Scientist: A methionine on one helix stands out at this site, its long, flexible side chain lying near a strand of the protein's barrel. The target is a xylose isomerase-like TIM barrel domain-containing protein from Pseudomonadota, possibly just one domain of it, and the binder is a nanobody, numbered sequentially along its chain.

The target sequence is: MDAIRAVGGLDVYRLVHDTFHHHLAGEVELFPELTGLVHISGVEDAQAPLNSIRDGHRVLVGEADILGNAAQIERLLDSGYTGHLSFEPFAESVHALEDIPQAISASMAHLSQAVSQRH

The starting nanobody is: QVQLQESGGGLVQAGGSLRLSCAASGSLSSMAVMGWYRQAPGKQREFVAISLGLLILRAGSVKGRFTISRDNAKNTVYLQMNSLEPEDTAVYYCNVYDRGRHYWGQGTQVTVSA

Colleague: Every structure and outcome here comes from computation, so any statement about binding is a prediction.

Scientist: What does Leu54Tyr do, in the nanobody's CDR2?

Colleague: Leu54 has no contacts we can trust, because the starting design cannot be placed reliably on the target. The predicted effect is negative. The placement stays uncertain with the larger aromatic side chain, so no contact explains the result.

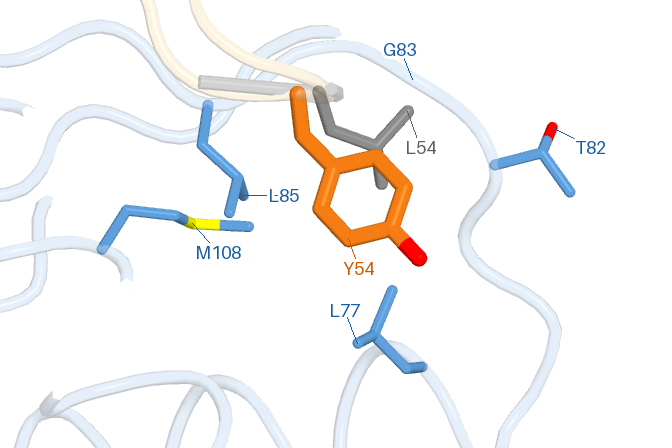
Leu54Tyr near target Leu77, Leu85 and Met108, with the old side chain gray, the new one orange and target residues blue. These views use one predicted model apiece and draw its polar contacts as dashes; only those that persist from model to model count as bonds in the text.

Scientist: What about Leu57Ile in CDR2 together with Tyr97Ile in CDR3?

Colleague: Neither original residue has a known partner. This mutant ranks worse than the start, and its position is also unresolved. One change moves a side-chain branch and the other removes an aromatic ring, but their effects cannot be separated here.

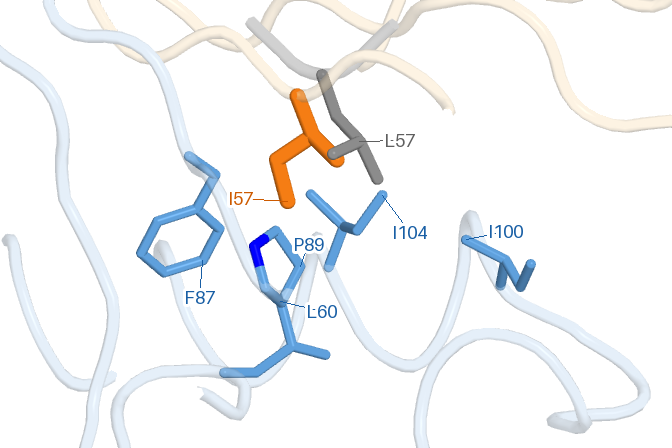
Leu57Ile with target Phe87, Pro89, Ile100 and Ile104.

Scientist: And Val33Gly in CDR1 with Asn95Tyr in CDR3?

Colleague: Again, the old contacts are unknown. The pair is predicted to be deleterious. Glycine loosens the backbone while tyrosine adds bulk, but without a dependable complex I cannot say which matters.

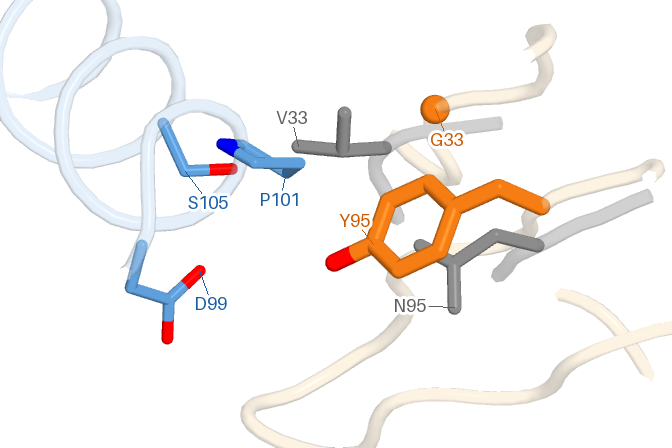
Val33Gly and Asn95Tyr with target Asp99, Pro101 and Ser105.

Scientist: How does Ile56Pro fare?

Colleague: Ile56 is in CDR2, with no established target contact. Predicted affinity is lower, and the binding mode remains unclear. Proline restricts the backbone and has no amide hydrogen to donate, which could be costly if this stretch needs backbone hydrogen bonds.

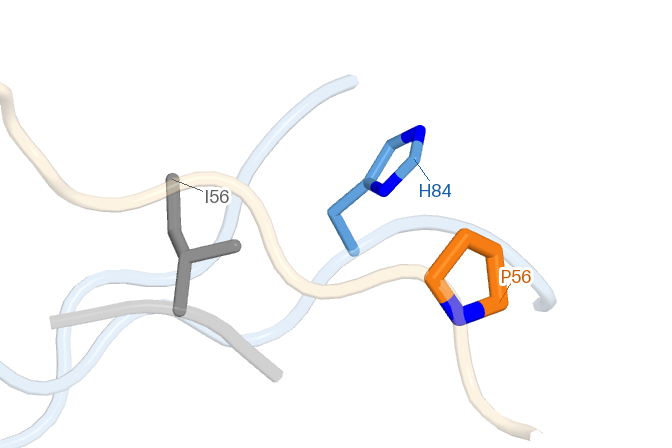
Ile56Pro near target His84, with the old binder laid onto the new pose.

Scientist: Suppose we take Tyr97Ile alone.

Colleague: Tyr97 has no assigned partner in the starting design, and replacing it ranks worse. No reliable placement emerges. This change is therefore unfavorable in the predictions by itself, which leaves the effect of Leu57Ile open.

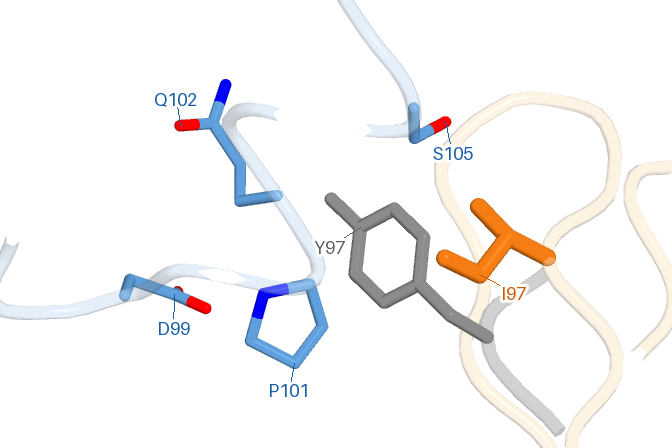
Tyr97Ile with target Asp99, Pro101, Gln102 and Ser105.

Scientist: What happens with Leu55Arg?

Colleague: What this CDR2 leucine touches is uncertain at the start. The predicted effect is negative, and the mutant finds no convincing position either. A charge would be expensive to bury where a leucine sat, though that is only general chemistry.

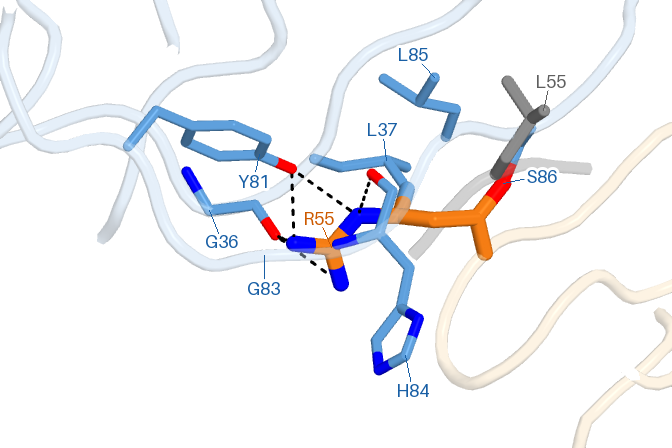
Leu55Arg near target His84, Leu85 and Ser86, with the old binder laid onto the new pose.

Scientist: And arginine in CDR3, with Tyr97Arg?

Colleague: We begin from the same unplaced tyrosine. The change is predicted to be deleterious, with the complex still undefined. Neither an aliphatic nor a positive side chain substitutes well, so the ring may be useful.

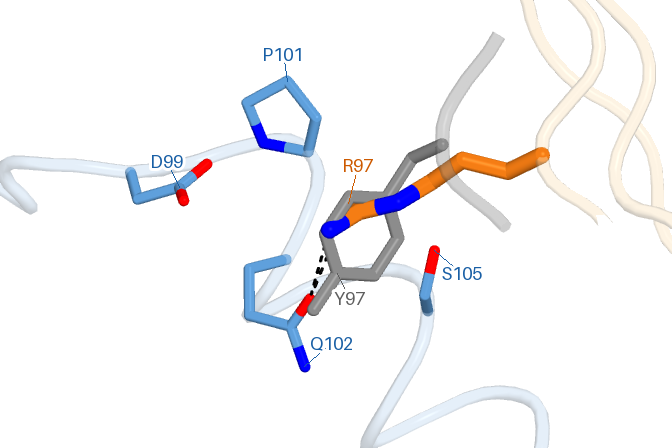
Tyr97Arg with target Asp99, Pro101, Gln102 and Ser105.

Scientist: What about Leu54Thr combined with Tyr97Ser?

Colleague: Neither the leucine nor the tyrosine has dependable contacts to compare. This mutant ranks worse and gives no trustworthy interface. Both changes trade nonpolar surface for a small hydroxyl-bearing side chain, and either could be responsible.

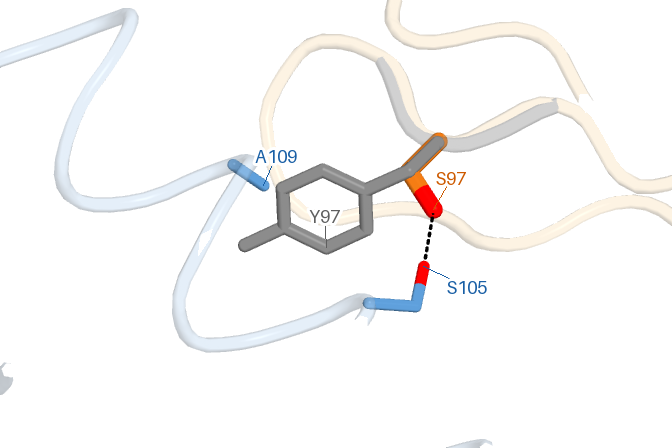
Tyr97Ser near target Ser105 and Ala109, with the old binder laid onto the new pose.

Scientist: What does Arg58Phe do?

Colleague: Arg58, in CDR2, likewise has no known partner. The predicted effect is positive, and this mutant becomes the working design. The nanobody now has a credible position on the target, yet Phe58 makes no consistent contact with it, so its contacts do not explain the gain. An indirect effect on the loop's shape is possible.

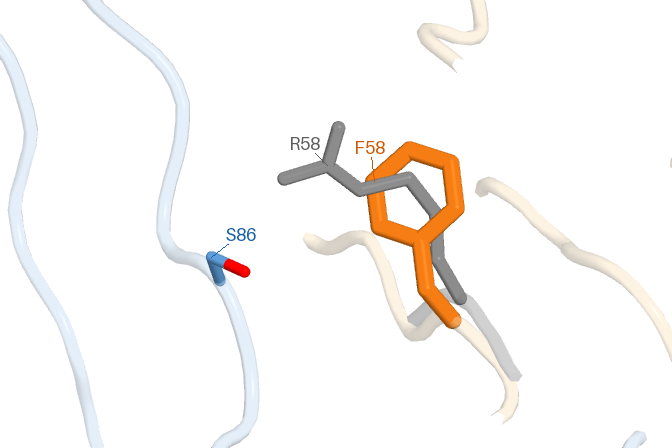
Arg58Phe with target Ser86.

Scientist: With Phe58 in place, how does Leu52Asp compare?

Colleague: Leu52, in CDR2, rests against target Ile104 and Met108, the helix methionine you mentioned. Predicted affinity is lower than for the working design. Asp52 instead forms a hydrogen bond to target Ser112, and the nanobody shifts. Its Phe47 moves from target Ile100 to Ile104, its Val33 moves from Pro101 to Met108, and its Met31 loses Met108. The hydrogen bond probably cannot repay the loss of a hydrophobic side chain against that helix.

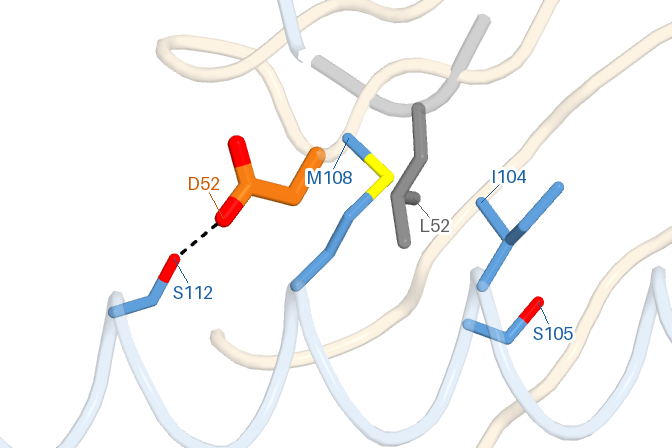
Leu52Asp with target Ile104, Ser105, Met108 and Ser112.

Scientist: And Asn95Tyr, without the change at position 33?

Colleague: Asn95 only grazes target Pro101. The mutant ranks worse, and the nanobody can no longer be placed reliably. A light contact need not mean there is spare room, and the ring may crowd the interface.

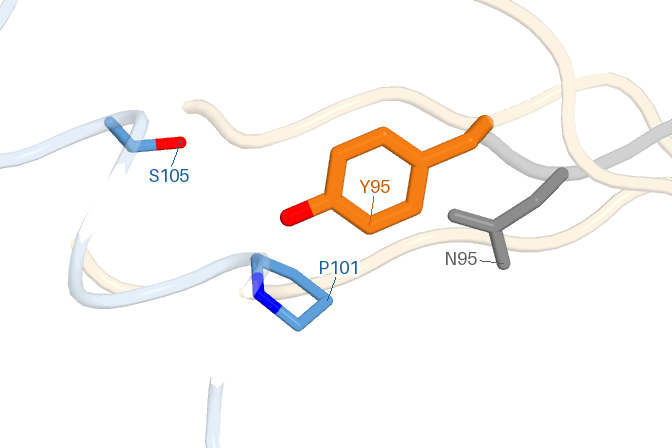
Asn95Tyr with target Pro101 and Ser105.

Scientist: What about Ile50Leu with Gly53Asp, both in CDR2?

Colleague: Ile50 lies against target Ile100 and Ile104, while Gly53 has no lasting contact. The pair is predicted to be beneficial, and both changes join the working design. Leu50 keeps those partners and adds Pro101, Asp53 meets Met108, and the nanobody's Met31 reaches target Ala109. Fuller coverage of the helix is a plausible reason, but neither change can be credited alone.

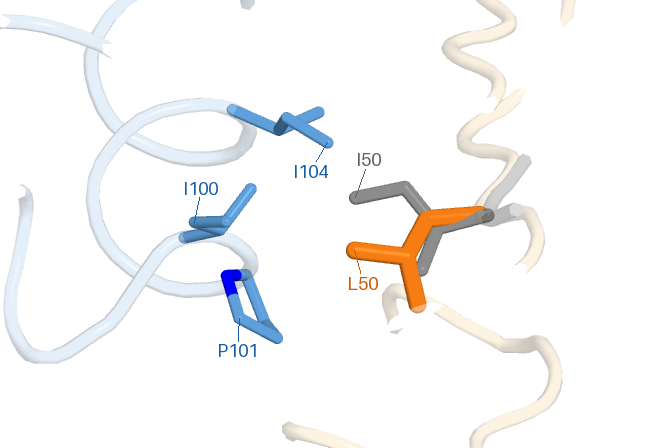
Ile50Leu with target Ile100, Pro101 and Ile104.

Scientist: What does Leu54Ile do on that background?

Colleague: Leu54 touches target Leu85, Val115 and His119, and its backbone is hydrogen-bonded to that of Leu85. Predicted affinity is much higher, so Ile54 is carried forward. It keeps the backbone bond and the contacts with Leu85 and Val115, leaves His119, and adds Leu77, His84 and Arg118. Neighboring Asp53 gains a salt bridge to Arg118. Meanwhile the nanobody's Met31 loses target Ala109, and its Val33 and Tyr97 lose Ser105.

Scientist: Why would an isomer matter so much?

Colleague: Isoleucine branches next to the backbone and favors an extended conformation, which probably suits pairing with the target strand while filling the hydrophobic space beside it. Tyrosine may be too bulky for that space. Threonine has the same branching but is smaller and polar, although it appears only alongside another change, and both are tested on the starting design.

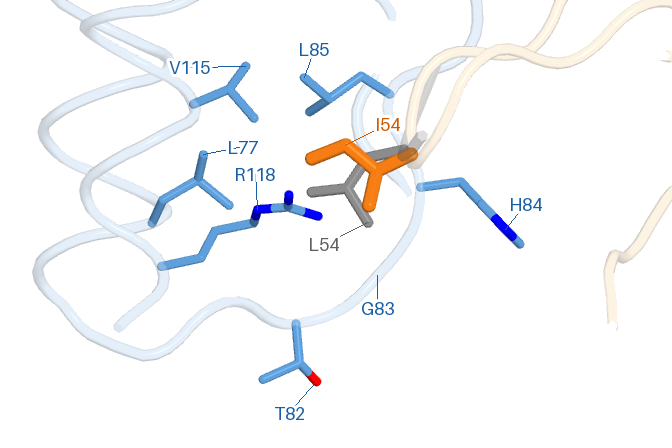
Leu54Ile with target Leu77, His84, Leu85, Val115 and Arg118.

Scientist: How about the same swap at another position, Leu52Ile?

Colleague: Leu52 now contacts target Ile104, Ser105 and Met108. The change is predicted to be neutral, and the working design keeps leucine. Ile52 has the same partners. The nanobody's Met31 regains target Ala109, and its Val33 and Tyr97 regain Ser105, with no clear benefit. This position seems to need a medium-sized hydrophobic side chain, with little preference about branching.

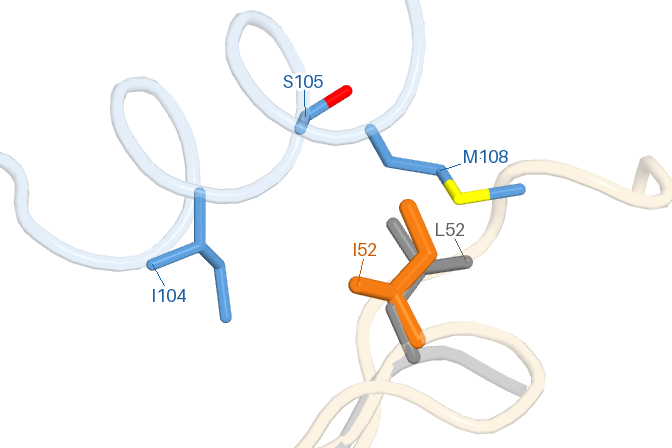
Leu52Ile with target Ile104, Ser105 and Met108.

Scientist: And Leu52Phe together with Tyr97Asp?

Colleague: Leu52 has those same helix contacts, and Tyr97 leans on target Pro101 and Gln102. This mutant ranks far worse, and no dependable complex remains. Phenylalanine may be too large against the helix, while aspartate removes a ring and brings negative charge near target Asp99. The other substitutions for Tyr97 make that change suspect, but the blame cannot be divided.

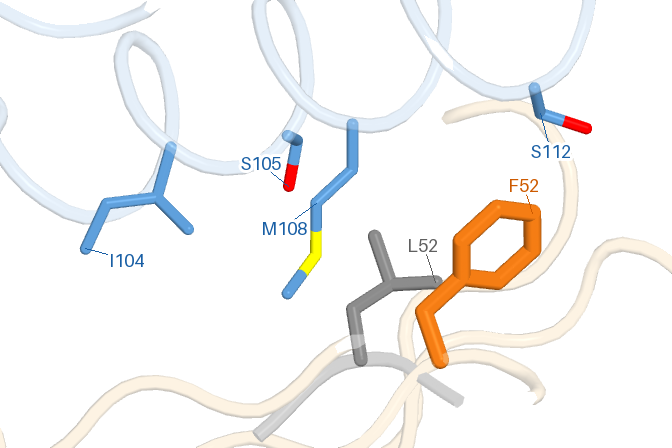
Leu52Phe with target Ile104, Ser105, Met108 and Ser112.

Scientist: What happens with His102Glu in CDR3?

Colleague: The nanobody's His102 forms a hydrogen bond to target Asp99 and sits against both Asp99 and Pro101. The predicted effect is strongly negative. Glu102 touches target Gln102 and hydrogen-bonds to its backbone, but it also lies close to the like charge of Asp99. The nanobody shifts, and its Met31, Val33 and Phe47 lose target Met108, Pro101 and Ile100, respectively, while other contacts form along the helix. Replacing a hydrogen bond with charge repulsion is the likely cause.

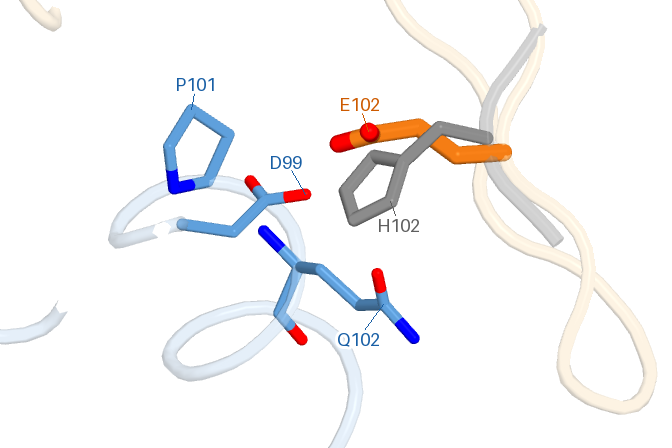
His102Glu with target Asp99, Pro101 and Gln102, with the old binder laid onto the new pose.

Scientist: What about the opposite charge, His102Arg, combined with Asp53Trp?

Colleague: His102 has the partners just described, and Asp53 touches target Met108 and forms the salt bridge to Arg118. Predicted affinity is much lower, and the placement becomes unreliable. Tryptophan cannot make that salt bridge and adds considerable bulk. Arginine could complement Asp99 in charge but may fit less well than the compact histidine. Either change could account for the loss.

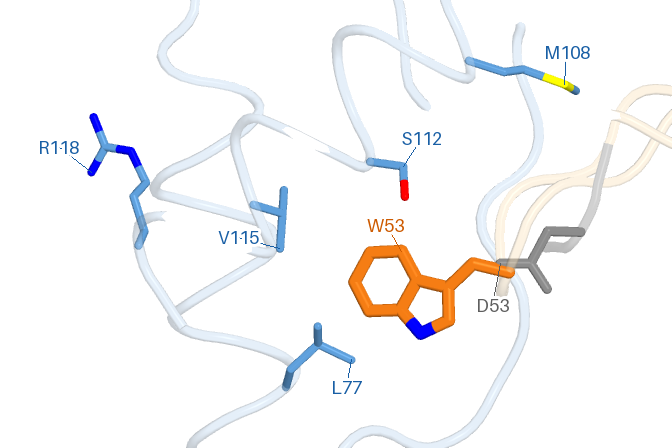
Asp53Trp with target Leu77, Met108, Val115 and Arg118.

Scientist: Which design comes out best overall?

Colleague: The one carrying Ile50Leu, Gly53Asp, Leu54Ile and Arg58Phe, all in CDR2. It ranks far better than the start, and its interface is predicted with confidence.

Its sequence is: QVQLQESGGGLVQAGGSLRLSCAASGSLSSMAVMGWYRQAPGKQREFVALSLDILILFAGSVKGRFTISRDNAKNTVYLQMNSLEPEDTAVYYCNVYDRGRHYWGQGTQVTVSA

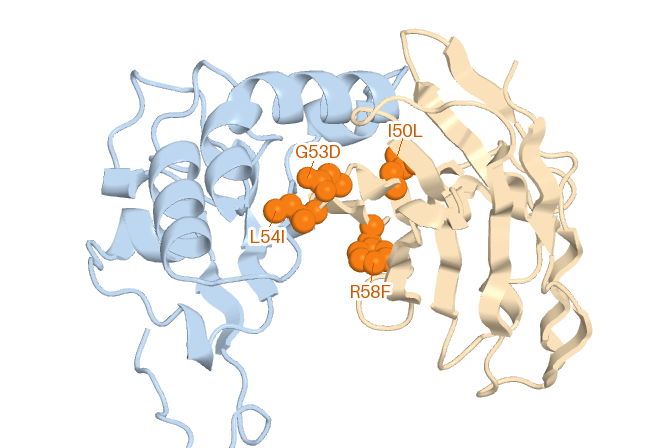
The whole final complex, with the target pale blue, the binder pale orange and the side chains that differ from the start as orange spheres.

Scientist: So what does this target want from a binder?

Colleague: The predictions favor an extended, hydrophobic CDR2 that pairs with a target strand and covers the neighboring helix. The nanobody's Ile54 makes a backbone hydrogen bond with target Leu85, and its Ile56 does so with Leu85 and Phe87. Position 54 does best with isoleucine. The binder's Leu55 and Leu57 bridge from target Phe87 to Met108 and Ile104, respectively. Leu50 and a leucine or isoleucine at 52 cover the helix, supported by the binder's Met31, Val33, Phe47 and Tyr97. Phenylalanine is preferred to arginine at 58, for reasons its contacts do not reveal.

Around that core, the modelled interface has complementary polar pairs: binder Asp53 with target Arg118, binder Lys63 with target Glu88, and binder His102 with target Asp99. The predictions argue against charge at binder positions 52 and 55, proline at 56, tyrosine at 54 or 95, replacing Tyr97, and placing an acidic side chain beside target Asp99.